# Fitting a nanobody to a dienelactone hydrolase domain

The target is a dienelactone hydrolase domain-containing protein from a flowering plant (Pentapetalae). The site is mostly helical, with charged side chains among smaller nonpolar patches.

Target sequence: MLSSQCFENPPNLSSTCGAGRVEELAGLKTYVTGPSDSKRALLFIPDAFGYEAPKLRKLADKVASAEFFVVVPDFYYGDPVIDVNDPNFNIEVWLKNHSPDKGYEDAKPVIAALKSKGVSAIGVAGFCWGGMVLVKLAGTEDIQAAVILHPGHITEDEIRAVKIPTAILGAENDHIFPADELKKLGEIMSAKTEIESYVKIFPGVRHGWSVRYNDDDESAVKSAKEAQEDMLNWFLKHVK

Starting binder, a 112-residue nanobody: EVQLVESGGGLVQAGGSLRLSCVASGITISNDDMAWYRQPPGNERDWVATIIQGELRYADSVKGRFTVSRDNAKNTLYLQMNSLEPEDTATYYCWDSDRDIWGQGTLVTVSS

The two are predicted to dock like this:
């Protein structure tokens, strides 16, 4: 599930990056940005590098400037992946401590807290590990729209259970969840006439490209922006 | 060197107007998503206004009073601020969200 491609272009984590601030929400440290009195919110469920990744916070700030209140909780309780080359790091132990099922259970109180603050429409974006959490949430009626970006493994049964407008944005050169397998899930989702769906495989990009890229690589910056724009357009259409 | 430089801040009485400029150098901003933020004294940075995908958006607190525009020939983003209130007192920042570049800020003080 999580392999070397999951950790390509690792971010330099920062507790102070971004235009927002860190608050506690539903018992989790949470990066928040955008108008706090908005009736529309987005929940970002991060990849394994967690909520202190600068490009994730930059994306949160960008979509918040389109009039969303955006929250990025610390699903890892201060224990994100930092250095996969650390001899003390064991991915199997980390995944047992940070399962997608636990992420789903932790996301539910966050969604409830947003509703209690007056939010009436919630969209969710899930990146890699966050995509595996999000597909479970999309099988509920607690949120209004989902964008799954370069997910880890998700099952046909999970896609069949999806109840809300869902976009899947995948990478052509993804070794974590190959494009051909993702297309098959896209066909299953498109056959569901009760919801709108959108599946796009982006050419020439790898797992993580939407939020993990070098600023010096103009091609990578452009490709990340295309995915980010598709994500924003989905939320503008469905989170009202 | 790539940078954004804000100017046009200053002291103004309530009800007055100011026009802020954000001049870009080392990059061309004509097709970039851009925003204005402000940081009131002792408070967190707040979103003010945005050009995103060519559309203009404004925080509720400034709608009808502030206007964003861009002059591509001068490579400059503007914030026209009318009917200023003491609550608009802040350091104002220009942000290129595509490139993640912030200006240094320009202080606006609105006296009552």
């Amino acid at each position: 599930m999580l392999s070397s491609q999951c950790f390509e272009n690792p971010p330099n984590l920062s507790s102070t990056c971004g235009a927002g601030r860190v608050e506690e929400l539903a018992g989790l440290k949470t990066y928040v940005t955008g108008p706090s009195d908005s009736k529309r919110a987005l929940l970002f469920i991060p990849d394994a590098f967690g909520y202190e990744a600068p490009k994730l916070r930059k994306l949160a700030d960008k979509v918040a400037s389109a009039e969303f209140f955006v929250v990025v909780p610390d699903f890892y309780y201060g224990d994100p992946v930092i250095d996969v080359n650390d001899p003390n790091f064991n991915i199997e132990v980390w995944l047992k401590n940070h399962s997608p099922d636990k992420g789903y259970e932790d996301a539910k109180p966050v969604i409830a807290a947003l509703k209690s603050k007056g939010v009436s429409a919630i969209g969710v974006a899930g990146f890699c590990w966050g995509g595996m959490v999000l597909v479970k949430l999309a099988g509920t009626e607690d949120i209004q729209a989902a964008v799954i970006l370069h997910p880890g493994h998700i099952t046909e049964d999970e896609i069949r259970a999806v109840k809300i407008p869902t976009a899947i944005l995948g990478a052509e050169n993804d070794h974590i969840f190959p494009a051909d397998e993702l297309k098959k899930l896209g066909e299953i989702m498109s056959a569901k006439t009760e919801i709108e769906s959108y599946v796009k495989i982006f050419p020439g990009v790898r797992h993580g490209w939407s939020v993990r890229y070098n600023d010096d690589d103009e091609s990578a910056v452009k490709s990340a922006k295309e995915a980010q724009e598709d994500m924003l357009n989905w939320f503008l259409k469905h989170v009202k | 060197e790539v940078q954004l430089v804000e100017s046009g801040g200053g002291l103004v009485q309530a009800g007055g107007s100011l026009r802020l400029s954000c001049v870009a150098s080392g990059i061309t901003i004509s097709n970039d998503d851009m925003a204005w933020y402000r940081q009131p004294p002792g408070n967190e940075r707040d979103w003010v206004a945005t050009i995103i995908q060519g559309e203009l958006r404004y925080a509720d607190s400034v709608k009808g009073r502030f206007t964003v525009s861009r002059d591509n020939a001068k490579n400059t983003l503007y914030l026209q601020m009318n009917s200023l209130e003491p609550e608009d007192t802040a350091t104002y920042y220009c942000w290129d969200s595509d490139r993640d570049i912030w200006g240094q800020g320009t202080l606006v003080t609105v006296s009552s």

Numbering runs sequentially along each chain, without an antibody scheme. All structures are modelled, and all binding effects are predicted from them rather than measured. Each trial edits the best design so far, the incumbent.

## The CDR2 and CDR3 contacts

The first trial puts glycine in place of the binder's Tyr58, which grazes target Glu67, and leucine in place of Asp100, which rests against target Lys58. These edits likely make a far looser binder than the starting design. The variant has no reliable modelled position on the target. Glycine may loosen CDR2, or Lys58 may prefer an acidic neighbour, but the two effects cannot be separated.

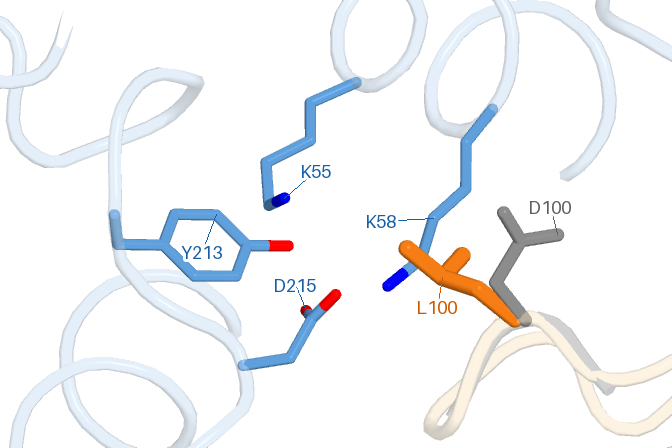
Leucine (orange) in place of Asp100 (gray), overlaid on the earlier pose, with target Lys55, Lys58, Tyr213 and Asp215 in blue. Throughout, dashed lines are the polar contacts of just the one model drawn; the text counts only contacts that most of the models share.

Next comes histidine in place of binder Thr50, which touches target Ser65 and hydrogen-bonds to its backbone. This variant is predicted to bind worse and is dropped. No dependable pose emerges, though a ring may be too bulky for so close a contact.

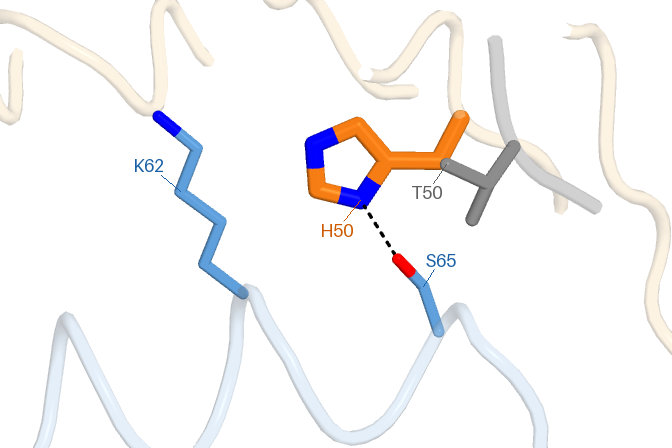
Histidine in place of Thr50, beside target Lys62 and Ser65.

In CDR3, methionine goes in place of Ser97, which lies against target Lys62. With this edit, the modelled complex seems more tightly bound, and the variant becomes the incumbent. Met97 keeps that contact and adds a backbone hydrogen bond to target Lys58, perhaps because the longer side chain seats the loop better. This apparently outweighs losing binder Gln53's hydrogen bond to target Asn233 and binder Arg57's salt bridge to target Glu67.

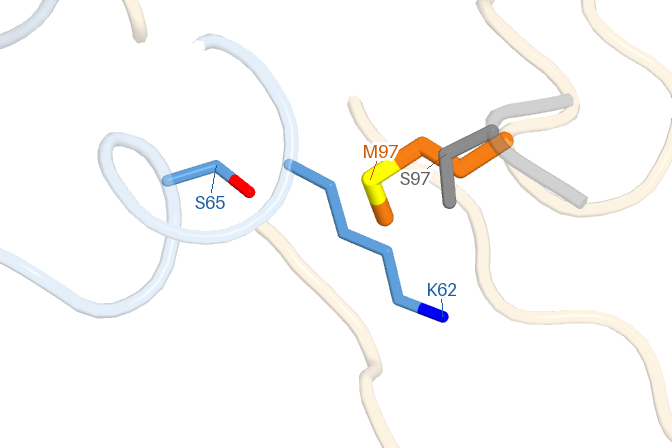
Methionine in place of Ser97, with target Lys62 and Ser65.

## Binder position 52 and its neighbours

The next trial tries valine in place of CDR2's Ile52, which touches target Leu232. If this edit is made, the binder is expected to bind worse. Val52 meets target Lys62 instead, and binder Thr50 loses its hydrogen bond. New polar contacts elsewhere do not compensate, and the shorter side chain may simply fill this space less well.

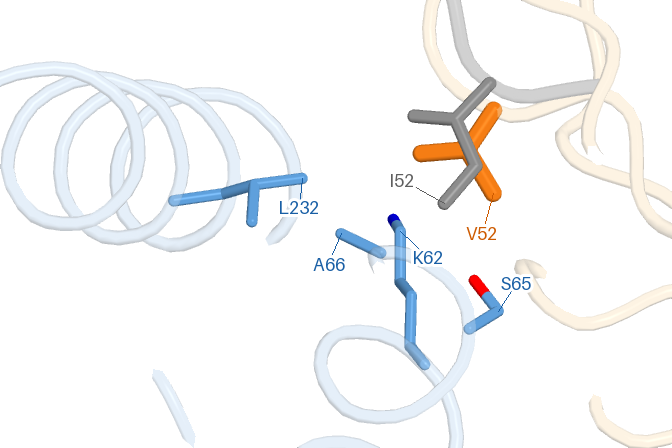
Valine in place of Ile52, among target Lys62, Ser65, Ala66 and Leu232.

Threonine in place of Ile52 is then paired with glutamate in place of Asp33, a CDR1 residue that forms a salt bridge with target Lys62 and sits near the like-charged target Glu229. Carrying both, the predicted complex appears far less stable than the incumbent, and its geometry is uncertain. Threonine brings a hydroxyl to a nonpolar contact, while glutamate pushes the charge farther out, so either could be responsible.

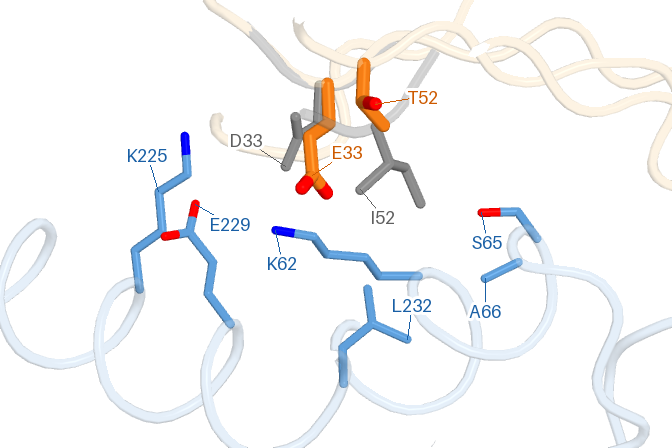
Glutamate in place of Asp33 and threonine in place of Ile52, overlaid on the earlier pose near target Lys62, Glu229 and Leu232.

Another trial combines leucine in place of Ile52 with tyrosine in place of Asp100, changing the binder's contacts with target Leu232 and Lys58, respectively. The pair likely gives a looser binder than the incumbent. Leu52 keeps Leu232 and adds target Lys62 and Ala66, while Tyr100 keeps Lys58 and hydrogen-bonds to target Asp61. However, binder Met97 loses its backbone hydrogen bond, so the added contacts may come at the expense of CDR3's fit.

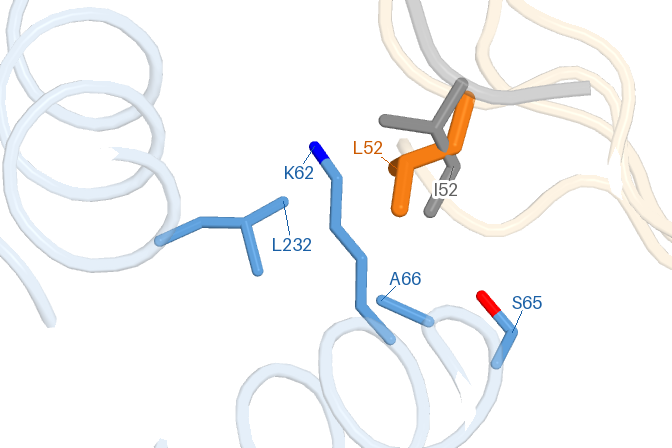
Leucine in place of Ile52, with target Lys62, Ser65, Ala66 and Leu232.

Threonine in place of Ile52 returns, now with lysine in place of binder Arg57, which lies across target Ala66, Glu67 and Leu236. Predicted affinity falls sharply, and the variant cannot be placed with confidence. Both trials containing Thr52 fare very poorly, which suggests that polarity is unwelcome there, although neither isolates it.

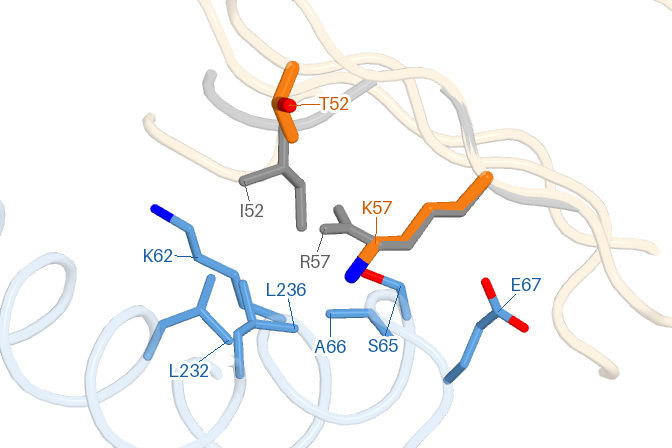
Lysine in place of Arg57 and threonine in place of Ile52, overlaid on the earlier pose near target Ala66, Glu67, Leu232 and Leu236.

Lysine in place of Arg57 is also tried with histidine in place of Asp33, the binder's CDR1 partner for target Lys62. With these edits, the computed complex appears less stable than the incumbent. His33 hydrogen-bonds to target Glu229 but gives up the salt bridge, and Lys57 no longer reaches target Leu236. In CDR3, Met97 loses its backbone hydrogen bond and Asp98 its salt bridge to target Lys225. Weaker charge pairing is a plausible cause, despite new hydrogen bonds from binder Gln53.

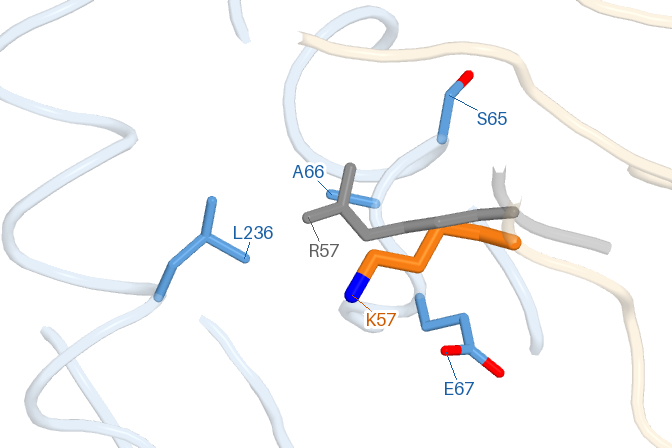
Lysine in place of Arg57, beside target Ser65, Ala66, Glu67 and Leu236.

## The rim of the interface

The incumbent, still carrying only the Met97 edit, now receives alanine in place of Ser30 in CDR1 and lysine in place of Glu55 in CDR2. Neither original residue touches the target consistently. This variant is a keeper, predicted to bind better. The new side chains make no lasting contact either, so direct contacts do not explain the gain. Elsewhere, binder Trp95 gains target Ala19, binder Met97 gains target Asp61, and binder Asp33 no longer sits close to target Glu229, although Thr50 in CDR2 loses its bond to the target backbone. The binder may have shifted into a more comfortable position.

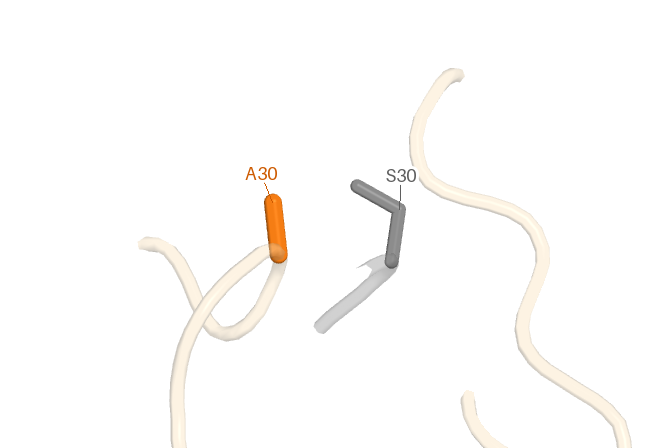
Alanine in place of Ser30, with no target residue near enough to draw.

On that design, proline goes in place of Tyr58, which only brushes target Glu67, and lysine in place of CDR3's Arg99, which has no consistent partner. The modelled complex seems more tightly bound, and both edits are carried forward. Their own contacts are essentially unchanged, but binder Trp47 and the backbone of binder Asp60 now engage target Glu67, and binder Gln53 leans on target Lys225. Proline might stiffen the nearby backbone usefully, though its effect cannot be separated from that of Lys99.

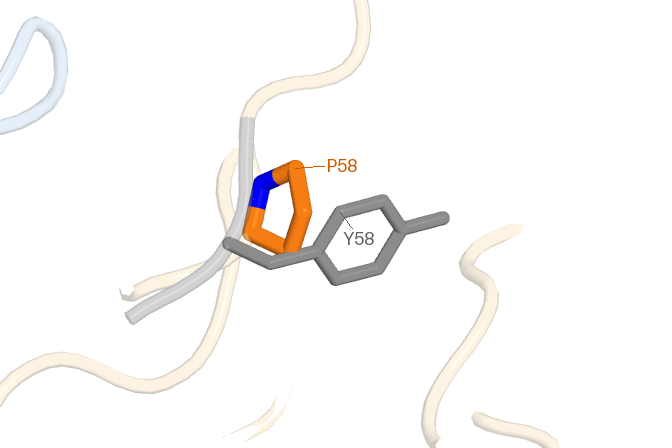
Proline in place of Tyr58, with no target residue within drawing range.

## The target's lysine patch and its surroundings

Within CDR3, phenylalanine goes in place of both Trp95 and Asp98. Trp95 touches target Ala19 and Asp61, while Asp98 forms salt bridges with target Lys62 and Lys225 and a backbone hydrogen bond to target Lys58. If these edits are made, the binder is expected to bind far worse. The model offers no trustworthy pose, but the pair shrinks an aromatic surface and removes an acid from between two positive charges, and both could be costly.

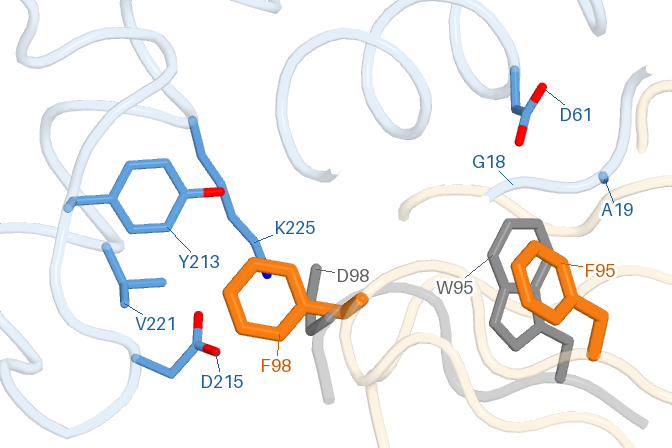
Phenylalanine in place of Trp95 and Asp98, with target residues including Ala19, Asp61 and Lys225.

Next are serine in place of binder Asp33, which by now pairs with target Lys62 and Lys225, and methionine in place of binder Ile52, now resting on Lys62. Together they greatly weaken computed affinity. Ser33 only skims Lys62, while Met52 touches both Lys62 and target Leu232. Binder Gln53 and Asp60 also lose hydrogen bonds. The missing salt bridges are the likelier cause, but methionine may contribute.

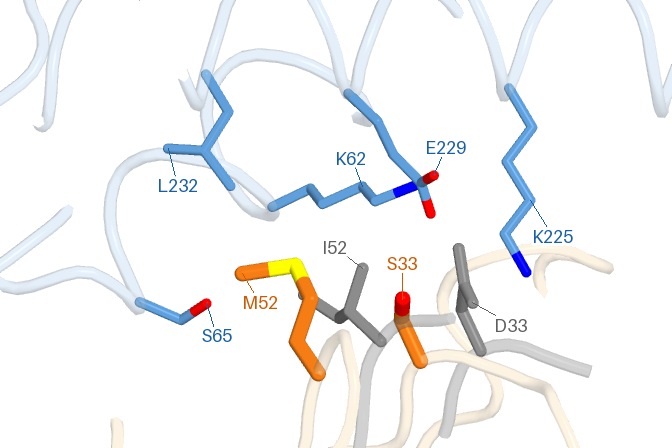
Serine in place of Asp33 and methionine in place of Ile52, near target Lys62, Lys225, Glu229 and Leu232.

A single edit puts glutamine in place of Asp98, the binder's other partner for those two lysines. Carrying it, the predicted complex appears far less stable than the incumbent. Gln98 makes only glancing contact with target Lys58, Lys62, Val221 and Lys225, and binder Gln53 loses its hydrogen bond to the Lys225 backbone. A longer, neutral amide cannot form salt bridges, which suggests that this position needs the charge and that polarity alone is not enough.

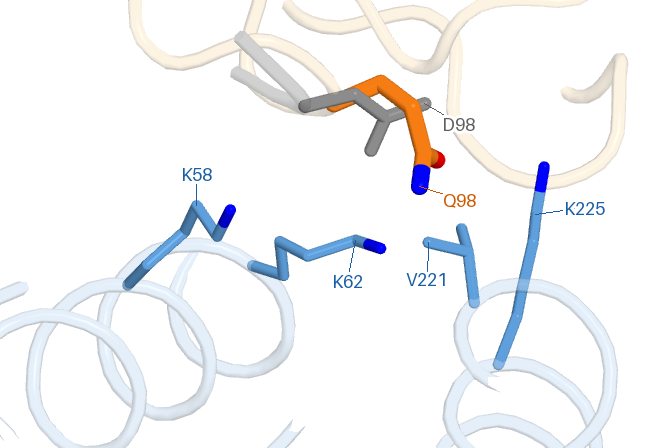
Glutamine in place of Asp98, among target Lys58, Lys62, Val221 and Lys225.

In CDR2, tyrosine in place of Thr50 accompanies asparagine in place of Gln53. Thr50 currently hydrogen-bonds to target Ser65, while Gln53 bonds to the backbone of target Lys225 and touches target Glu229. These edits likely make a far looser binder. Tyr50 bonds to the backbone of target Asp61 and Asn53 to Glu229, but binder Arg57 and Asp60 lose target Ala66 and Glu67. The ring may push that edge away, consistent with the earlier His50 result, though the shorter Asn53 could also matter.

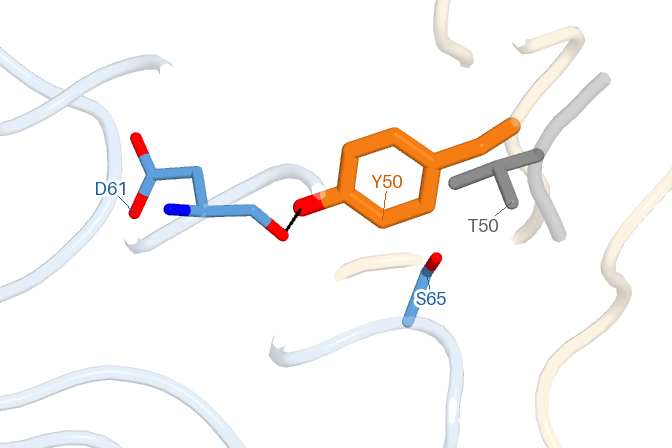
Tyrosine in place of Thr50, beside target Asp61 and Ser65.

## The interface as a whole

The best design carries Ala30, Lys55, Pro58, Met97 and Lys99. It is predicted to bind far better than the start, with a confidently modelled interface.

Final sequence: EVQLVESGGGLVQAGGSLRLSCVASGITIANDDMAWYRQPPGNERDWVATIIQGKLRPADSVKGRFTVSRDNAKNTLYLQMNSLEPEDTATYYCWDMDKDIWGQGTLVTVSS

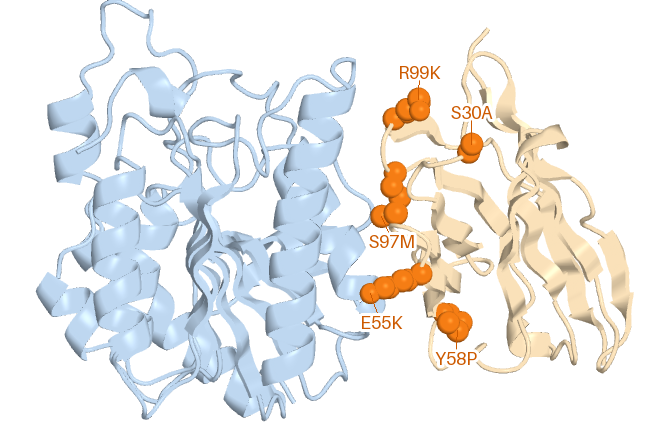
The final complex, with the target pale blue, the binder pale orange and side chains that differ from the start as orange spheres.

The predictions favor short acidic side chains at binder positions 33 and 98, facing target Lys62 and Lys225, with the cleanest evidence for Asp98. Beside them they favor methionine at 97, a compact threonine at 50 and isoleucine at 52, where no variant with a replacement does as well. Binder Tyr37, Trp95 and Trp102 gather around target Ala19, and binder Gln53 and Arg57 add CDR2 contacts, although none of these is tested alone. The rim edits help as pairs, apparently indirectly.

The things to avoid are neutralizing either aspartate, putting a ring at 50, and making 52 smaller or polar. In these models, extra contacts do not make up for disturbing the binder's hold on the target's lysines.